# Editing a nanobody against a ProQ/FinO domain-containing protein

The target is a ProQ/FinO domain-containing protein from *Vitreoscilla filiformis*.

Target sequence: MVEAYKTWREYHPLAVGIFPDVRRIATGKGYSVRVAEKLIDMHTKRTKYVQALAQGGQRFRLDGTPDGEVTAEQREAAAQRLARRVEREAQSSNAG

Starting nanobody: DVQLVESGGGSVQAGGSLRLSCAASGKLSSNYAMGWFRQAPGKEREGVAAGRRGGGPPYYADSVKGRFTVSLDNAENTVYLQMNSLKPEDTALYYCAAGSFSYDYIGGYGIWFYWGQGTQVTVSS

All structures here are computed models, and every effect on binding is predicted from them rather than measured.

## The CDR3 loop

Design 1 makes the edit Ile111Arg in the binder's CDR3 (numbering is sequential along each chain), and predicted binding is weaker. Ile111 rests against the target's Leu14, Ile18 and Ile40, whereas the arginine variant cannot be placed reliably on the target. A charged group is probably costly to bury among these aliphatic side chains. The starting design remains the incumbent, the best so far.

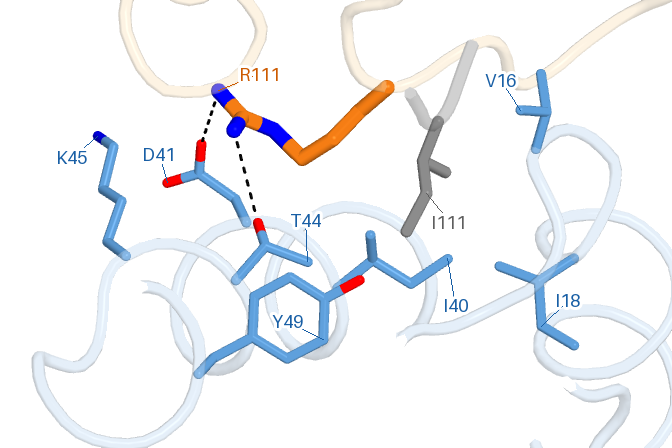
Ile111Arg, with the old side chain in gray, the new one in orange, and target residues including Ile18 and Ile40 in blue. Each close-up shows one of several predicted models, with close polar atoms joined by dashes; the description keeps to bonds found in a majority of the models.

Design 2 pairs Tyr103Asp with Gly110Trp and is predicted to bind more weakly. Tyr103 lies against the target's Lys45, Val50, Arg81 and Arg85 and hydrogen-bonds to Arg85, while Gly110 grazes target Val16, Arg59 and Gln74. The variant has no dependable binding mode. Aspartate may be a poor substitute for the ring's broad surface, or tryptophan may not fit, but the effects cannot be separated. Neither edit is kept.

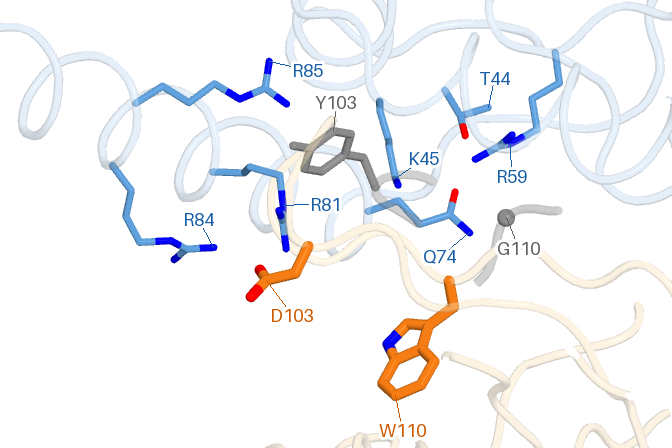
Tyr103Asp and Gly110Trp, laid onto the earlier pose near target Lys45, Arg59, Gln74, Arg81 and Arg85.

Design 3 introduces Gly99Arg and Ser100Tyr at the start of CDR3, and predicted binding is much stronger. Gly99 has no persistent partner, but Arg99 reaches the target's Asp41 and forms a salt bridge. Ser100 packs against and hydrogen-bonds to that aspartate, whereas Tyr100 only brushes it and nearby Arg34, Glu37 and Lys38.

The binder also shifts: its Asp104 loses a salt bridge to target Arg59 and settles against Arg81, and its Tyr109 gains contact with target Leu53. Pairing opposite charges at Asp41 plausibly helps, though neither edit is tested alone. Both enter the new incumbent.

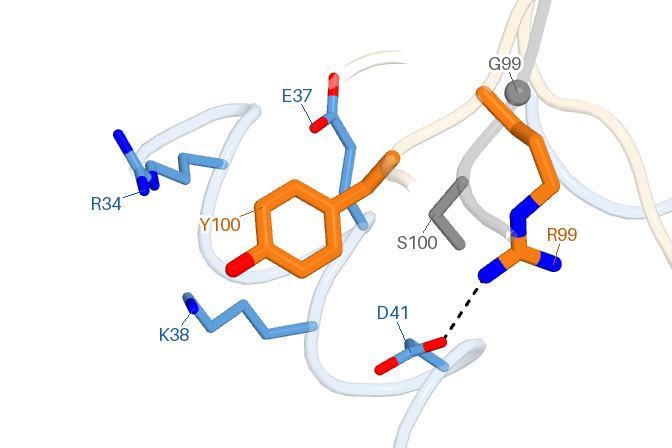
Gly99Arg and Ser100Tyr beside target Arg34, Glu37, Lys38 and Asp41.

## CDR1 and the aromatic contacts

Design 4 combines Tyr32Thr in CDR1 with Ile111Val, and the pair is predicted to impair binding severely. In the incumbent, Tyr32 leans on and hydrogen-bonds to target Glu37, and Ile111 now sits against target Leu14, Val16 and Ile40. No convincing complex emerges for the variant. Both replacements are smaller and may fall short of their partners. The incumbent stands.

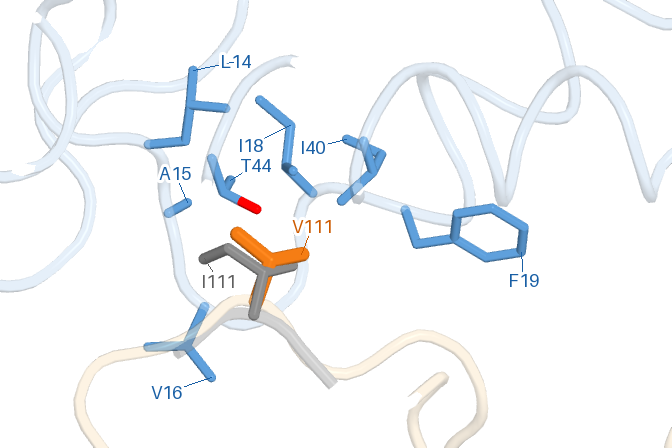
Ile111Val among target residues including Leu14, Val16, Ile18 and Ile40.

Design 5 carries Tyr100Met, Tyr105Gly, Tyr109Phe and Tyr114Trp, all in CDR3, and is predicted to bind far more weakly. Tyr109 contacts the target's Leu53, Gln74 and Ala77 and makes a backbone hydrogen bond with Arg59, but Phe109 merely skims Val16 and Gln74. Tyr114 packs against target Phe19 and Glu37 and hydrogen-bonds to the latter, which Trp114 hardly reaches. Met100 loses the tyrosine's light contacts, and position 105 grazes target Arg81 either way.

The binder moves, and its Tyr32 also lets go of target Glu37. A loosened hold around that glutamate may explain part of the loss. All the edits are dropped.

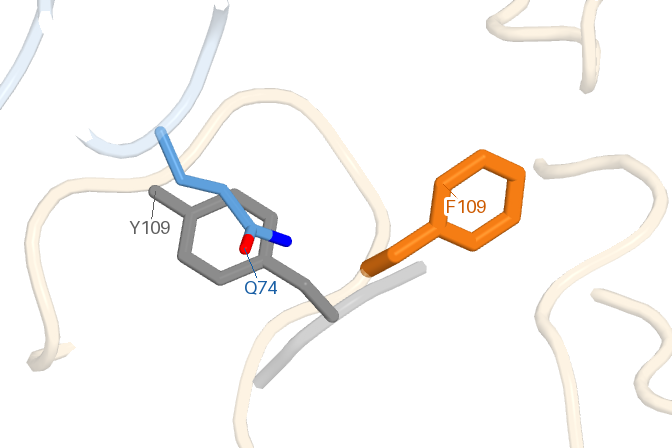
Tyr109Phe near target Gln74, with the old binder laid onto the new pose.

Design 6 makes the CDR3 edit Phe113Val, which is predicted to be strongly deleterious. Phe113 nestles against Phe19, Glu37 and Ile40 on the target's helices, and with valine the binder's placement becomes uncertain. Valine is hydrophobic but probably too short to cover the same surface. Phe113 stays.

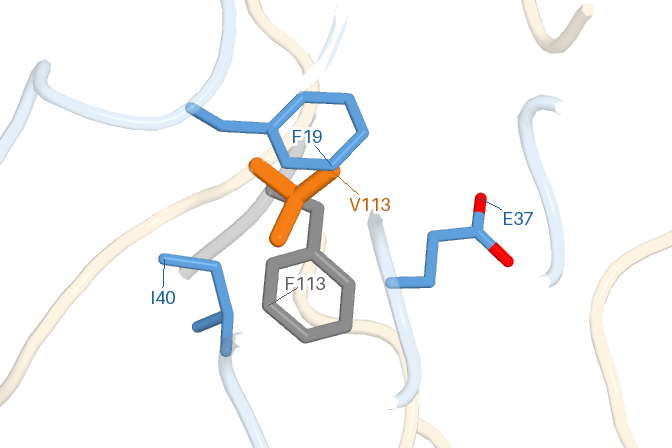
Phe113Val with target Phe19, Glu37 and Ile40.

Design 7 tries Phe113Met, and predicted binding is much weaker. No trustworthy arrangement replaces the ring's contacts with target Phe19, Glu37 and Ile40. Methionine is longer than valine but flexible, which suggests that the flat, rigid shape of phenylalanine matters as well as its reach. The incumbent is unchanged.

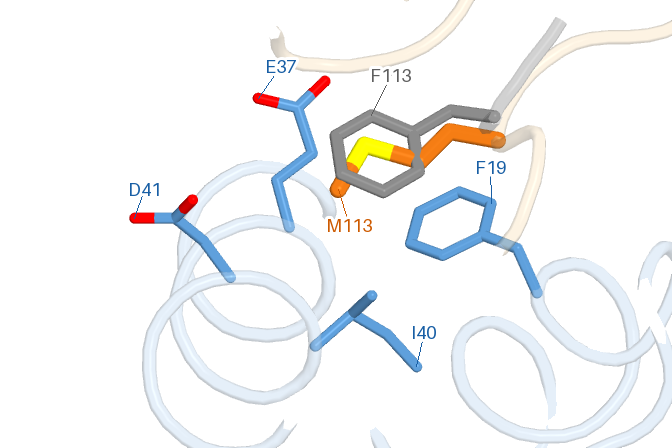
Phe113Met with target Phe19, Glu37, Ile40 and Asp41.

## Along the target helix from Glu37 to Lys45

Design 8 joins Tyr32Thr to Tyr100Ser and is predicted to diminish binding. Thr32 loses the tyrosine's hydrogen bond and packing with target Glu37. Ser100 just touches that glutamate, where Tyr100 brushes a longer stretch of helix. The binder's Phe101 comes to rest on target Glu37 and Asp41, apparently without making up the difference, and its Asp104 leaves target Arg81. Neither edit is retained.

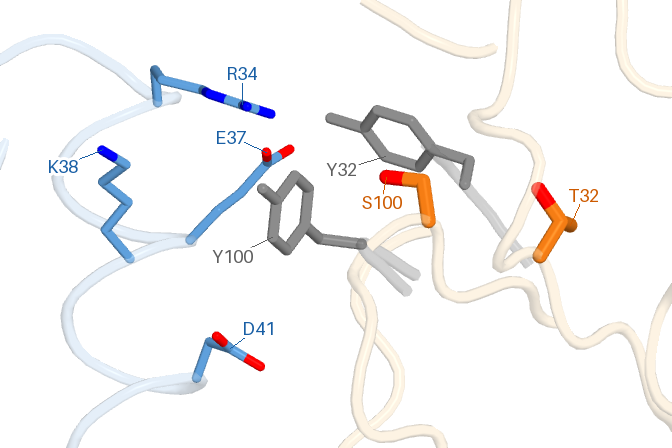
Tyr32Thr and Tyr100Ser beside target Arg34, Glu37, Lys38 and Asp41.

Design 9 brings together Arg52Ser in CDR2 and Arg99Ala, Tyr100Ser and Phe101Leu in CDR3. It is predicted to bind more weakly. Positions 52 and 101 have no lasting target contact before or after. Ala99 cannot form the salt bridge to target Asp41, and Ser100 gives up the tyrosine's glancing contacts. As the binder shifts, its Tyr32 parts from target Glu37. Poorer engagement of this helix is a likely cause, though no single edit can be blamed, and the incumbent holds.

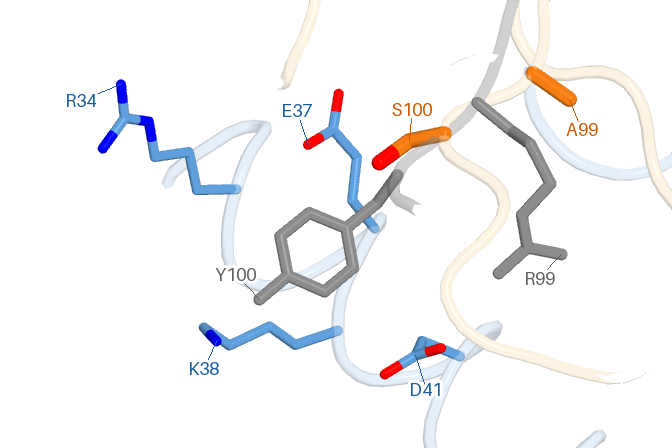
Arg99Ala and Tyr100Ser beside target Arg34, Glu37, Lys38 and Asp41.

Design 10 tests Tyr32Thr alone, and the edit is predicted to impair binding. The hydrogen bond and packing with target Glu37 disappear, presumably because threonine holds its hydroxyl too close to the backbone to reach the carboxylate. This could account for much of the loss in design 8. The larger loss in design 4 suggests that Ile111Val adds a cost of its own. Tyr32 stays.

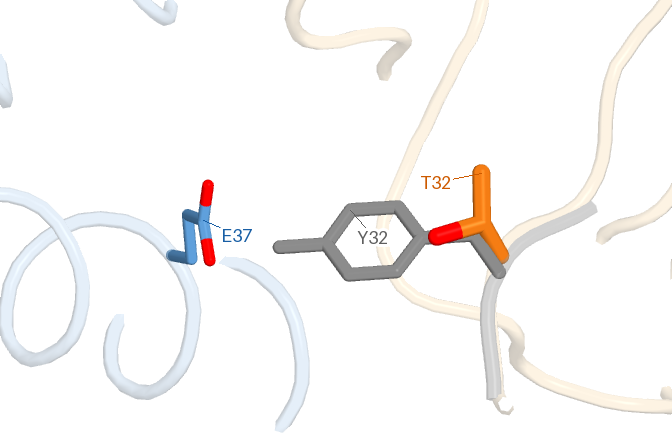
Tyr32Thr with target Glu37.

Design 11 makes the CDR3 edit Ser102Asp and is predicted to bind much more weakly. Ser102 hydrogen-bonds to target Lys45, and the aspartate variant finds no reliable docking position. Although a carboxylate could pair with lysine, the target's Asp41 lies one helical turn away and may repel it. A small, neutral side chain seems better suited here, and serine is kept.

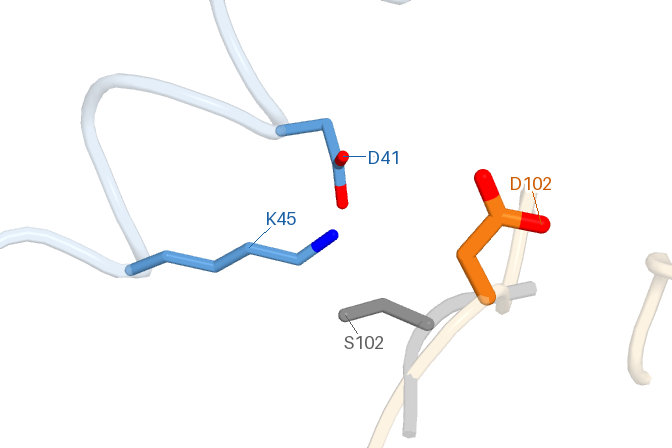
Ser102Asp with target Asp41 and Lys45.

Design 12 introduces Phe113His, which is predicted to diminish binding sharply. Phenylalanine fits against target Phe19, Glu37 and Ile40, but the histidine complex is poorly defined. Histidine offers a flat ring, yet a smaller and more polar one. Together with valine and methionine, it suggests that this site needs size, flatness and hydrophobicity at once. The edit is discarded.

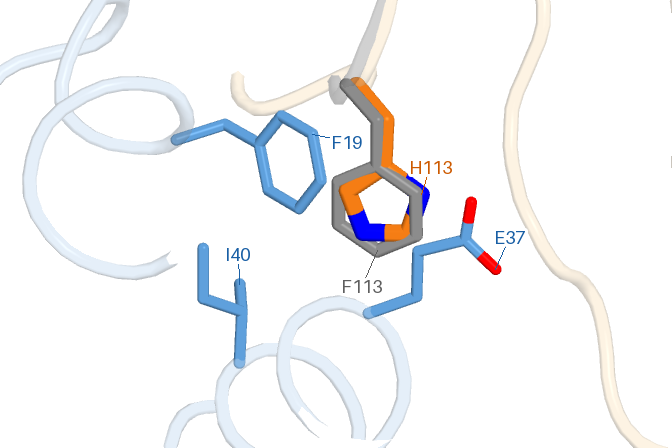
Phe113His with target Phe19, Glu37 and Ile40.

Design 13 makes the CDR3 edit Phe101Gly and is predicted to bind more tightly. Phe101 has no consistent target contact in the incumbent, and Gly101 only grazes target Asp41. The neighbouring Tyr100, however, now packs against target Glu37 and Lys38. Elsewhere, the binder's Tyr59 loses its hydrogen bond to target Glu73, and its Tyr109 leaves target Gln74. Removing the ring, or adding glycine's backbone freedom, may let the loop settle against the helix. This design becomes the incumbent.

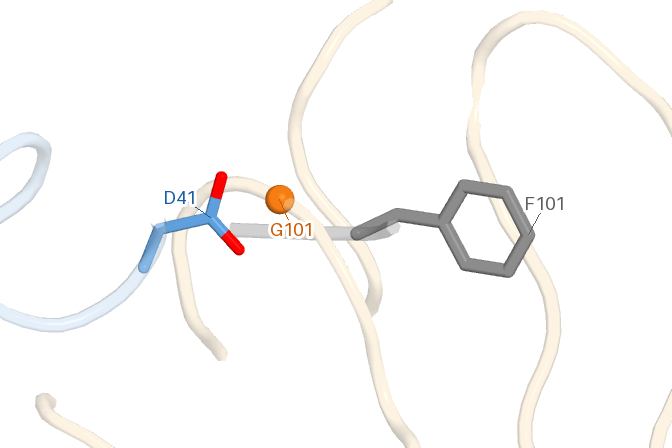
Phe101Gly with target Asp41.

## The nonpolar patch around target Ile18 and Phe19

Design 14 combines Ile111Trp and Tyr114Lys, and predicted binding is far weaker. In the incumbent, Ile111 contacts target Ile18, while Tyr114 lies against target Phe19 and Glu37 and hydrogen-bonds to the glutamate. The variant cannot be positioned with any certainty. Tryptophan may overfill the patch, and lysine, despite a charge that complements glutamate, has no ring to lay against Phe19. Either could be responsible, and neither is carried forward.

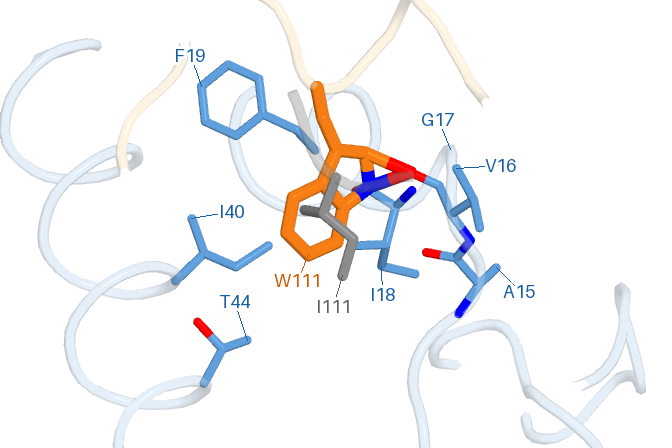
Ile111Trp among target residues including Val16, Ile18, Phe19 and Ile40.

## Polar partners of CDR3

Design 15 carries Ala33Val in CDR1 with Ile106Leu, Gly108Asp and Gly110Asn in CDR3, and the set is predicted to boost binding greatly. Position 33 makes no regular target contact in either form. Ile106 rests on target Gln74, whereas Leu106 makes a backbone hydrogen bond with target Arg81. Gly108 has no settled partner, but Asp108 tucks against the target's Thr44, Tyr49 and Leu53, hydrogen-bonds to Tyr49 and forms a salt bridge with Arg59. Where Gly110 only skims target Val16, Asn110 packs against and hydrogen-bonds to target Gln74.

The binder repositions, giving its Ser102 further hydrogen bonds with target Asp41 and Lys45 and bringing its Tyr105 onto that lysine. A carboxylate met by both a hydroxyl and an arginine is well matched and plausibly contributes, but the gain belongs to the edits as a group. All pass into the new incumbent.

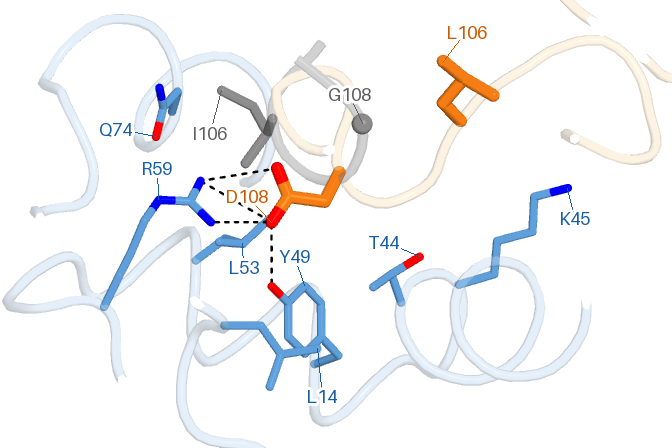
Gly108Asp and Ile106Leu with target residues including Thr44, Tyr49, Leu53, Arg59 and Gln74.

Design 16 makes the edit Arg99Lys, which is predicted to be highly deleterious. Lysine preserves the salt bridge to target Asp41, but the binder's Ser102 loses its hydrogen bonds with target Asp41 and Lys45. A new salt bridge from binder Asp104 to target Arg81 and contact between binder Asn110 and target Val16 do not appear to compensate. Charge alone therefore seems insufficient: arginine's broad guanidinium group may hold the aspartate and the loop in a geometry that supports the neighbouring bonds. Arg99 stays.

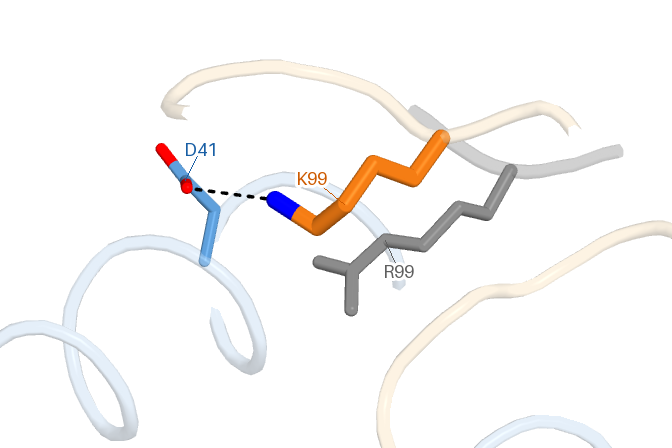
Arg99Lys with target Asp41.

## The whole interface

The best design overall is design 15, predicted to bind far more tightly than the start. It carries Ala33Val, Gly99Arg, Ser100Tyr, Phe101Gly, Ile106Leu, Gly108Asp and Gly110Asn.

Final sequence: DVQLVESGGGSVQAGGSLRLSCAASGKLSSNYVMGWFRQAPGKEREGVAAGRRGGGPPYYADSVKGRFTVSLDNAENTVYLQMNSLKPEDTALYYCAARYGSYDYLGDYNIWFYWGQGTQVTVSS

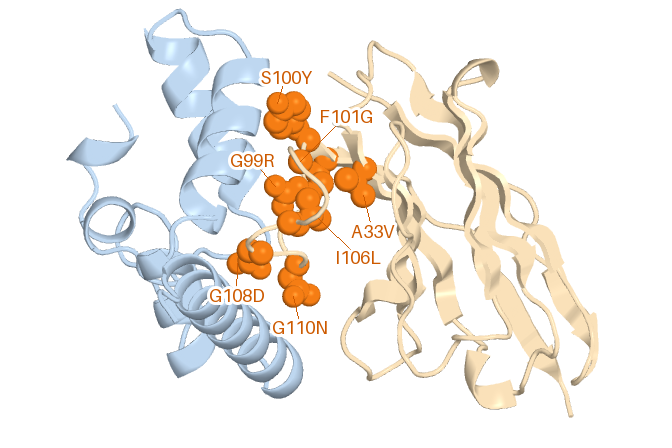
The final complex, with the target in pale blue, the binder in pale orange and side chains that differ from the start as orange spheres.

The predictions favor a binder whose CDR3 covers the target's nonpolar patch with closely fitting side chains: aliphatic Ile111 against target Val16 and Ile18, and aromatic Phe113 and Tyr114 against target Phe19 and Glu37. Along the helix bearing target Glu37, Asp41 and Lys45, they favor the long reach of binder Tyr32, arginine at 99 and a small, neutral hydrogen-bonding residue at 102. Glycine at 101 appears to help Tyr100 pack. The favored design also matches binder Asp108 to target Tyr49 and Arg59, Asn110 to target Gln74, and the backbone at 106 and 107 to target Arg81, although these contacts are not tested separately.

The predictions argue against putting a charge at binder position 111, and less directly against changing its size. They also disfavor an acid at 102, a short side chain at 32, and smaller, more flexible or more polar replacements for Phe113. Even lysine in place of Arg99, which keeps both the charge and the salt bridge, is predicted to weaken binding greatly.